A phenylalanine, second from the end of the chain, was the landmark of this site. It belonged to our target, RuvC, the bacterial endonuclease that resolves Holliday junctions.

Here is the target: MTIILGIDPGSRRTGYGVIRVEGNRHIYLTSGYLDLTSYPACERLRQIFLGLQQLIQSYRPQEAAIEQIFMHENPNSALKLGQARGAAIVALDMPVTEYSARQVKKSVVGIGAANKEQVQYMVKRLLNLSGSLQPDAADALAVALCHAHARNLRNKGVTFR

And here is the starting minibinder: MPKVEIDVEENDELRDFLELYFSLLLTGQSPETIKPLVEIALASFSDEQRKKAKKLMKEVKKEAKKLLEEEEEQ

Here is the predicted structure of the unmutated complex.
Amino acid sequence: MTIILGIDPGSRRTGYGVIRVEGNRHIYLTSGYLDLTSYPACERLRQIFLGLQQLIQSYRPQEAAIEQIFMHENPNSALKLGQARGAAIVALDMPVTEYSARQVKKSVVGIGAANKEQVQYMVKRLLNLSGSLQPDAADALAVALCHAHARNLRNKGVTFR
Amino acid sequence: MPKVEIDVEENDELRDFLELYFSLLLTGQSPETIKPLVEIALASFSDEQRKKAKKLMKEVKKEAKKLLEEEEEQ
């Protein structure tokens, strides 16, 4: 039994999703996002750190997966995102695996260029969720599912060439 | 050494599709339950690639069944 924390980093909103791997099953535990826009810019990194630490205390994940930074044409946005990601990594204090947006889409939808609606649909189907799912939470759950798929294939020694 | 190796002729799109398909099969769900879940990806293939994917799906089903049966015996 392993608990996986998936993170979709963002300087304005940071998505999180927590799943449990129980045998071959993937079980939803929680998801949401940290809304950083209600804080002064100088406090946002601290709020990411504290928010993730609270999640870790509540759910005690053993593994974390984080989405890689998307490189923007805007250097200032890229810098802020890198800082947000750094705060998240420090808070995690556990093994962290990075996945690109393309890797996540491939693992969850089977298409590297999948759109957002396809990702949300597949996340809900794979975790047997009903109702609406907040977009940042869905993206973070997709990262966690991507990690679960990758680790299961690796643990069973499956390779595609 | 990998326990199972599937030859996709270094086709990245086939690999991505089959990794998802294999991952879903390993959850213990039936192929009939999984087929609608992977339809989005299958529909994105050309006719030629789709034929290759369906052929390899049969191989992947056999390997997944073997792996799950080994787990039950342990």
């Amino acid at each position: 039994m392993t608990i996986i924390l998936g993170i979709d980093p963002g300087s304005r909103r940071t998505g999180y999703g927590v799943i449990r791997v129980e045998g071959n099953r993937h079980i939803y535990l929680t998801s949401g996002y940290l809304d950083l826009t209600s804080y002064p810019a100088c406090e946002r990194l601290r709020q990411i750190f504290l928010g993730l630490q609270q999640l870790i205390q509540s759910y005690r994940p053993q593994e974390a997966a984080i989405e890689q930074i998307f490189m923007h044409e805007n250097p200032n946005s890229a810098l802020k995102l890198g800082q947000a990601r750094g705060a998240a990594i420090v808070a995690l204090d556990m093994p962290v695996t990075e996945y690109s947006a393309r890797q996540v889409k491939k693992s969850v939808v089977g298409i590297g260029a999948a759109n957002k609606e396809q990702v949300q649909y597949m996340v809900k189907r794979l975790l047997n969720l009903s109702g609406s799912l907040q977009p940042d939470a869905a993206d973070a759950l997709a990262v966690a599912l991507c990690h679960a798929h990758a680790r299961n294939l690796r643990n069973k020694g499956v390779t595609f060439r | 050494m990998p326990k199972v190796e599937i030859d996709v002729e270094e086709n990245d799109e086939l690999r991505d599709f089959l990794e998802l398909y294999f991952s879903l099969l390993l959850t213990g769900q039936s192929p009939e339950t999984i087929k609608p879940l992977v339809e989005i990806a299958l529909a994105s293939f050309s006719d030629e690639q789709r034929k290759k994917a369906k052929k390899l799906m049969k191989e992947v089903k056999k390997e997944a069944k073997k792996l799950l049966e080994e787990e039950e015996e342990q």

Every structure and every change in binding was computed, not measured.

In the starting model, the binder's strand paired with target residues Gly157 to Arg161, and its first helix gathered around that phenylalanine, Phe160. Its second helix lay against the target's Tyr121, Met122 and Arg125. Swaps were always in the binder, and any residue numbered above 100 belongs to the target.

## Variant 1

We begin with valine 4 to threonine and threonine 27 to alanine, predicted to bind far more weakly than the start. No reliable pose emerged. Val4 had rested against Val158, so a hydroxyl may have been unwelcome there, though neither swap was tested alone.

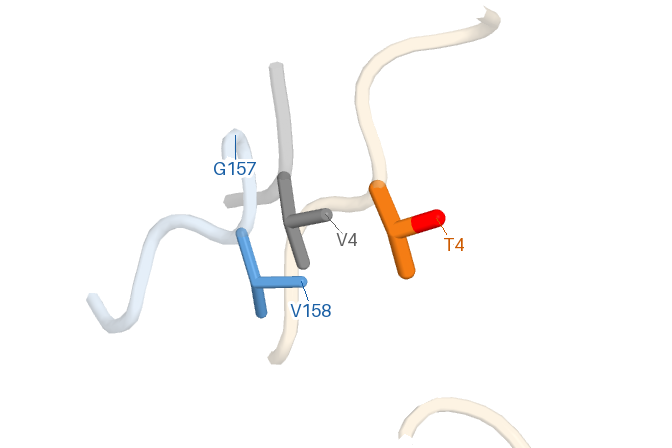
Valine 4 to threonine beside Gly157 and Val158, with the old side chain gray, the new one orange and target residues blue. Dashes in these pictures mark polar contacts in a single prediction; the discussion ignores those that don't recur across predictions.

## Variant 2

Leucine 14 to valine with phenylalanine 22 to isoleucine had a strongly unfavorable computed effect. The binder's placement became uncertain. Leu14 had made no lasting contact, whereas Phe22 had spanned Leu153, Val158 and Phe160, making the lost ring the likelier cause.

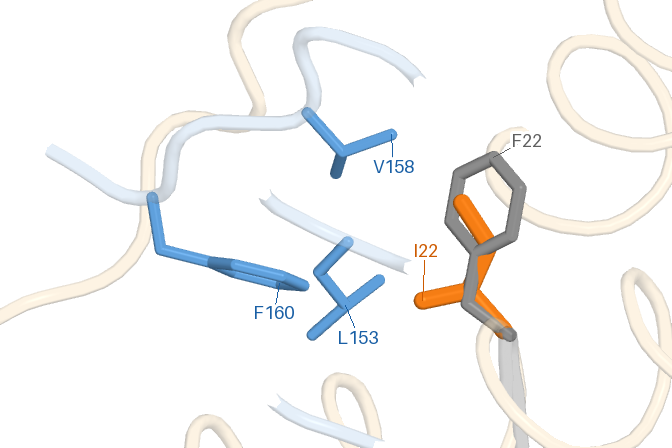
Phenylalanine 22 to isoleucine, with Leu153, Val158 and Phe160.

## Variant 3

With phenylalanine 17 to leucine and alanine 41 to isoleucine, predicted affinity was lower than at the start. Position 17 grazed Gly110 either way. Ala41 had nestled against Gly110 and Ile111, which isoleucine only brushed, perhaps because its branched bulk prevented a close approach.

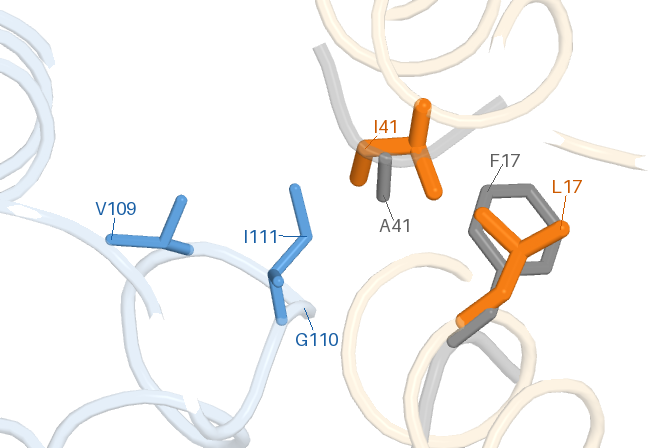
Alanine 41 to isoleucine and phenylalanine 17 to leucine, near Val109, Gly110 and Ile111.

## Variant 4

Given proline 2 to arginine and phenylalanine 22 to valine, modelled binding dropped. Position 2 stayed peripheral. Val22 kept Leu153 and Phe160 but lost Val158, suggesting it was too small to cover that hydrophobic patch.

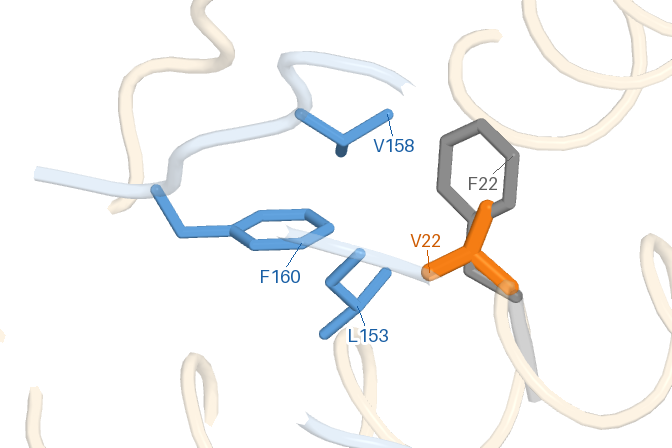
Phenylalanine 22 to valine, with Leu153, Val158 and Phe160.

## Variant 5

Arginine 15 to leucine plus aspartate 16 to glutamate looked, in prediction, like a much poorer binder than the start. Arg15 had leaned on Phe160, and Asp16 had formed a salt bridge with Lys106. Without a trustworthy new pose, the cause stayed open.

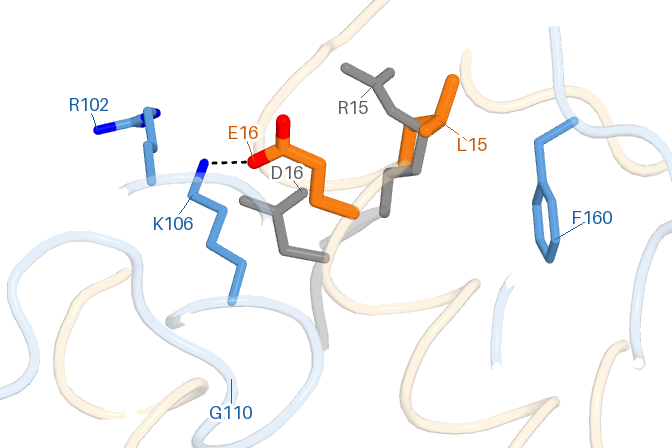
Arginine 15 to leucine and aspartate 16 to glutamate, near Lys106 and Phe160.

## Variant 6

After leucine 18 to tryptophan and phenylalanine 22 to methionine, the predicted grip was far looser. No convincing complex formed. Both original residues had touched Phe160, and a bulky indole beside a flexible methionine may have spoiled that fit.

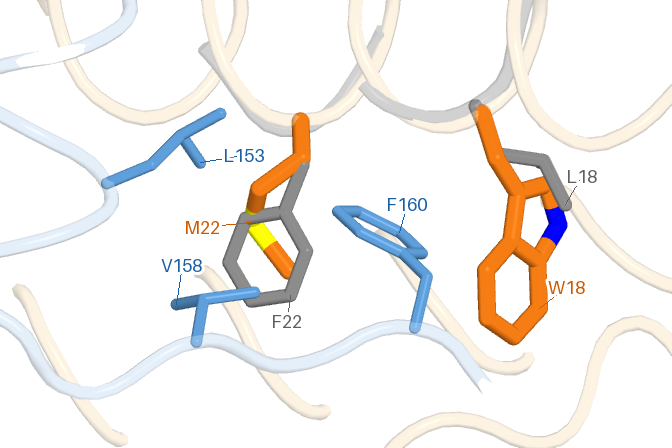
Leucine 18 to tryptophan and phenylalanine 22 to methionine, with Leu153, Val158 and Phe160.

## Variant 7

Glutamate 10 to methionine, leucine 67 to arginine and leucine 68 to valine were together expected to weaken binding greatly. The pose was unresolved. Glu10 had bonded to Arg161 through its backbone, and Leu68 had skimmed the target's Asn24. Leu67 had met Lys156, which might repel an arginine.

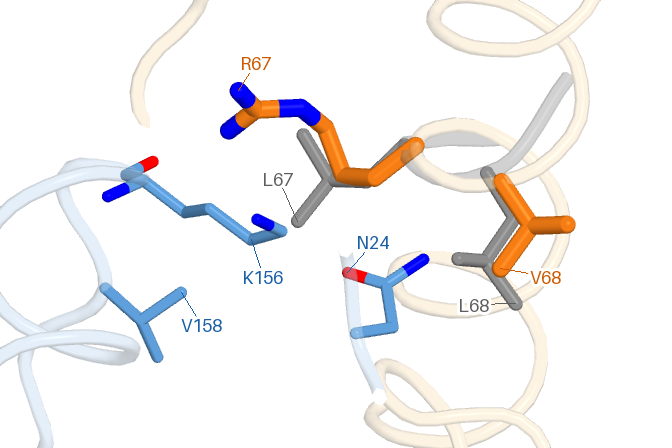
Leucine 67 to arginine and leucine 68 to valine, laid onto the earlier pose near target Asn24, Lys156 and Val158.

## Variant 8

For isoleucine 6 to tyrosine, aspartate 7 to glutamate and isoleucine 40 to tryptophan, the computed effect was heavily unfavorable. Ile6 had contacted Phe160, and Ile40 had contacted Gln118 and Tyr121. Large rings could have crowded either spot, but no dependable pose showed it.

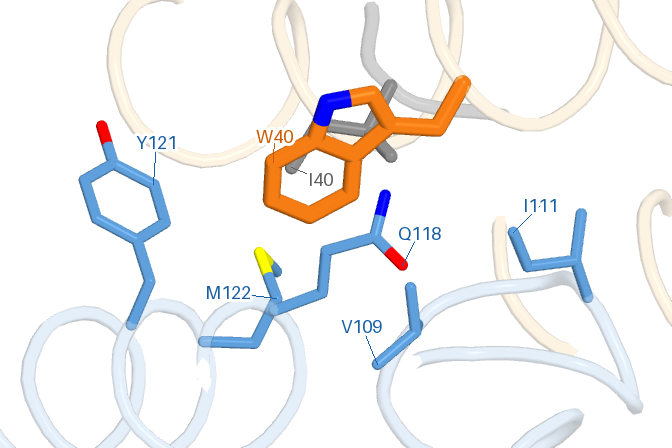
Isoleucine 40 to tryptophan, near Gln118, Tyr121 and Met122.

## Variant 9

Valine 8 to alanine, aspartate 16 to asparagine and leucine 37 to methionine gave far lower predicted affinity than the start. Their predecessors had touched Arg161, Lys106, and Met122 with Arg125, respectively. The variant could not be placed reliably, and the contacts singled out no culprit.

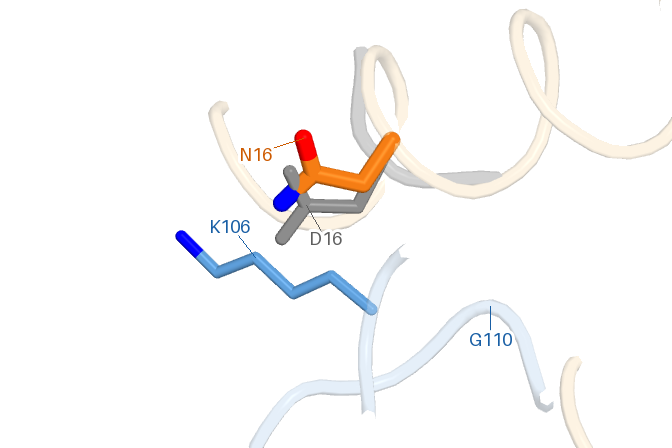
Aspartate 16 to asparagine, with Lys106 and Gly110.

## Variant 10

With arginine 15 to glutamate and leucine 26 to lysine, modelled binding fell sharply. No clear pose remained. One swap reversed a charge beside Phe160. The other put a positive charge where leucine had met Asn152 and Lys156, possibly repelling the latter.

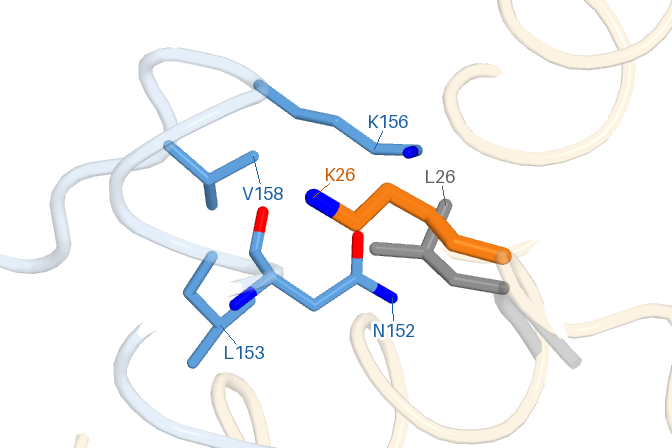
Leucine 26 to lysine, laid onto the earlier pose near Asn152 and Lys156.

## Variant 11

Glutamate 5 to tyrosine, isoleucine 6 to serine and glutamate 71 to lysine made a far worse predicted binder than the start. Its position was doubtful, but it presumably gave up salt bridges to Arg161 and Lys156, along with Ile6's hydrophobic contact with Phe160.

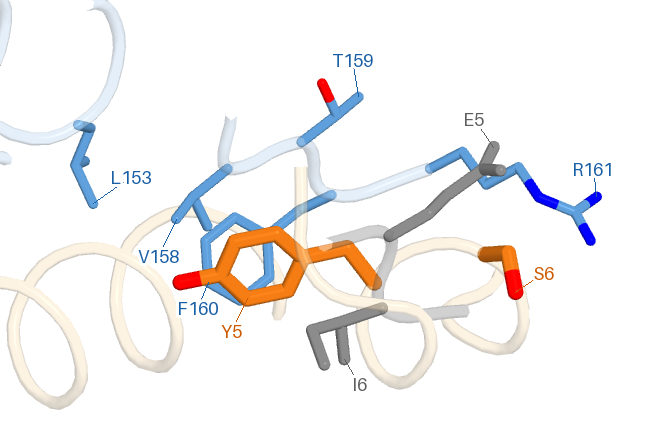
Glutamate 5 to tyrosine and isoleucine 6 to serine, laid onto the earlier pose near Phe160 and Arg161.

## Variant 12

Glutamate 19 to lysine, leucine 20 to methionine and leucine 67 to histidine left the computed grip much looser. Glu19 had touched Leu153 and Phe160, Leu20 had covered Val108 through Gly110, and Leu67 had met Lys156. With no credible pose, these contacts could not explain the loss.

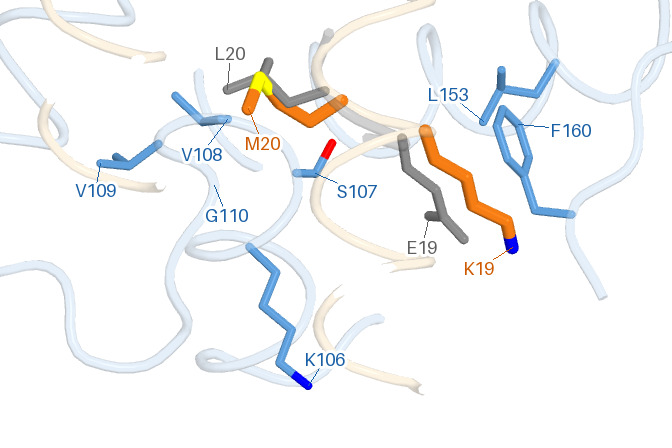
Leucine 20 to methionine and glutamate 19 to lysine, near Val108, Val109, Leu153 and Phe160.

## Variant 13

Glutamate 5 to tyrosine, leucine 26 to methionine and leucine 37 to tyrosine were predicted to give weaker binding than the start, still the best design so far. Tyr37 added contact with Tyr121 and a hydrogen bond to Arg125. However, Tyr5 lost the Arg161 salt bridge and Met26 left Asn152 and Lys156, which may have outweighed those gains.

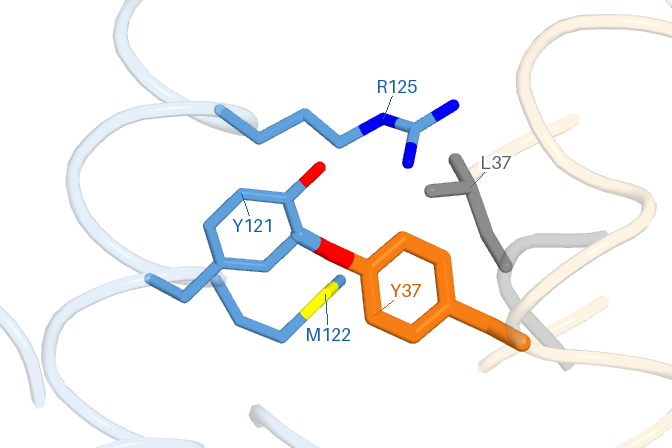
Leucine 37 to tyrosine near Tyr121, Met122 and Arg125, with the old binder laid onto the new pose.

## Variant 14

Aspartate 12 to proline, glutamate 19 to lysine and proline 36 to aspartate had a strongly favorable computed effect, and all three were carried forward. Where Pro36 had made no regular contact, Asp36 formed a salt bridge with Arg125, a plausible source of the gain, though not an isolated one. Pro12 stayed off the interface, and Lys19 retained Leu153 and Phe160. That lysine had also appeared in variant 12, so sharing in a loss did not rule a swap out.

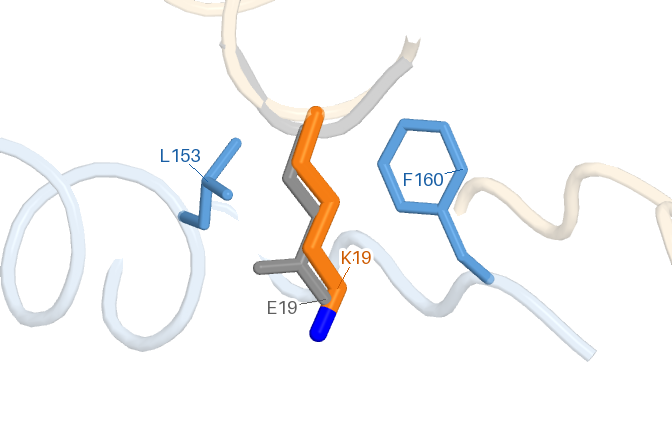
Glutamate 19 to lysine, with Leu153 and Phe160.

## Variant 15

Given glutamate 10 to glycine and serine 23 to asparagine, predicted binding rose, and both swaps were kept. Position 10 had no persistent contact before or after. Ser23 had simply touched His149, while Asn23 also reached Leu153 and hydrogen-bonded to Asn152 and the His149 backbone. The longer amide, both donor and acceptor, probably suited this polar edge.

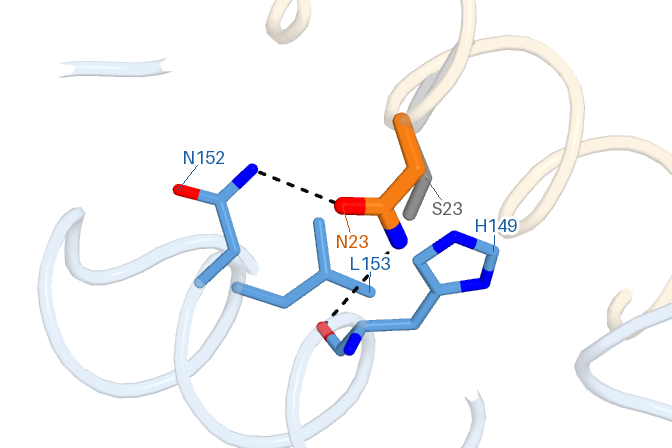
Serine 23 to asparagine, with His149, Asn152 and Leu153.

## Variant 16

Arginine 15 to isoleucine, phenylalanine 17 to tryptophan and lysine 19 to leucine yielded a poorer modelled binder than variant 15. Ile15 and Leu19 still touched Phe160. But Arg15's hydrogen bond to the Phe160 backbone vanished, as did Phe17's backbone bond to Gly110 and Asn23's bond to His149. Greasier side chains apparently could not compensate.

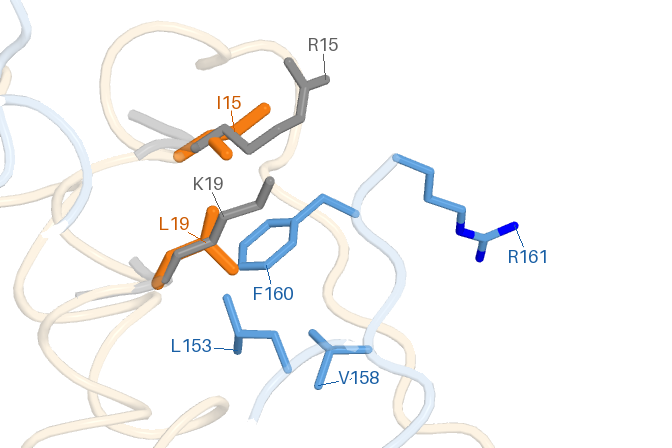
Lysine 19 to leucine and arginine 15 to isoleucine, near Leu153 and Phe160.

## Variant 17

With aspartate 16 to alanine and leucine 37 to alanine, the predicted grip was tighter than variant 15's, making this the best design so far. Ala16 touched Lys106 without the salt bridge, and Ala37 kept Met122 while releasing Tyr121 and Arg125. Elsewhere, the binder's Glu9 and Gly10 gained backbone bonds to Arg161, and Gln29 settled against Leu126. Smaller side chains may have let the binder reseat.

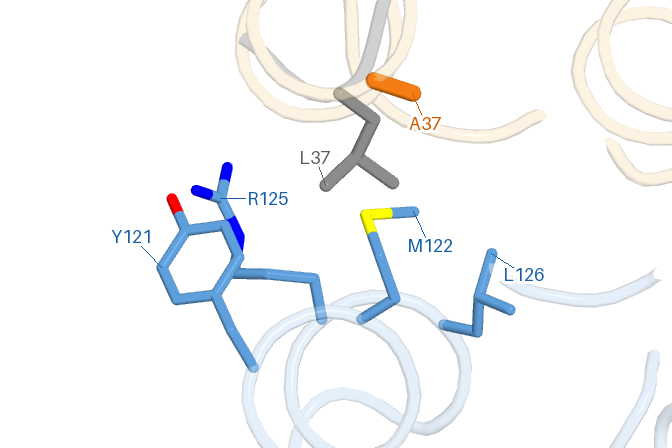
Leucine 37 to alanine, with Tyr121, Met122, Arg125 and Leu126.

## Variant 18

Isoleucine 6 to lysine with leucine 67 to valine was expected to bind far more weakly than variant 17. Val67 still met Lys156. Lys6, however, lost Phe160 and the backbone bonds to Thr159 and Arg161, and Val4 lost its strand pairing too. A charge in this hydrophobic position probably pulled the strand out of place.

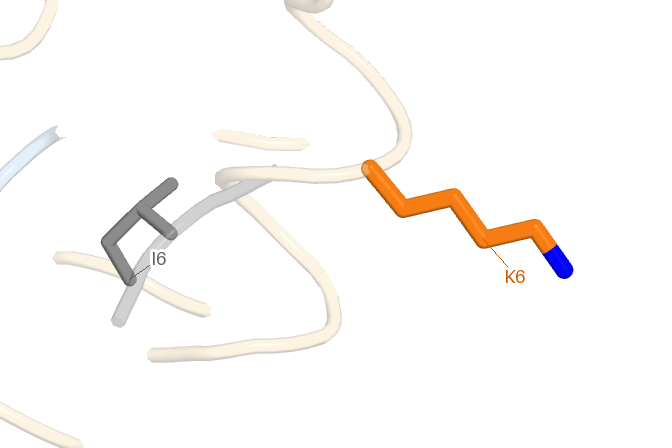
Isoleucine 6 to lysine, with the old binder laid onto the new pose.

## What the target wanted

Variant 17 was best overall, predicted to bind far better than the start. It carried Gly10, Pro12, Ala16, Lys19, Asn23, Asp36 and Ala37.

Here is its sequence: MPKVEIDVEGNPELRAFLKLYFNLLLTGQSPETIKDAVEIALASFSDEQRKKAKKLMKEVKKEAKKLLEEEEEQ

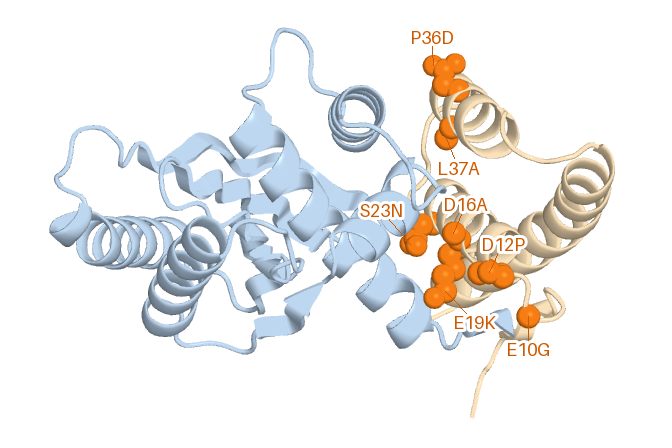
The final complex, with the target pale blue, the binder pale orange and side chains that differ from the start as orange spheres.

The predictions favored a binder strand paired with the target's tail, with hydrophobic Val4 and Ile6 against Val158 and Phe160. Around Phe160 they favored Leu18, an aromatic Phe22 and the long chains of Arg15 and Lys19, while Leu20 and Ile40 covered neighboring surface. At the edges, they favored an amide at position 23, an acid at 36 facing Arg125, and small residues at 16 and 37.

They disfavored polar or charged replacements for Ile6, losing the ring at 22, extra bulk at 18, 40 or 41, and positive charges near Lys156. Because every variant combined swaps, each of these preferences remained an inference.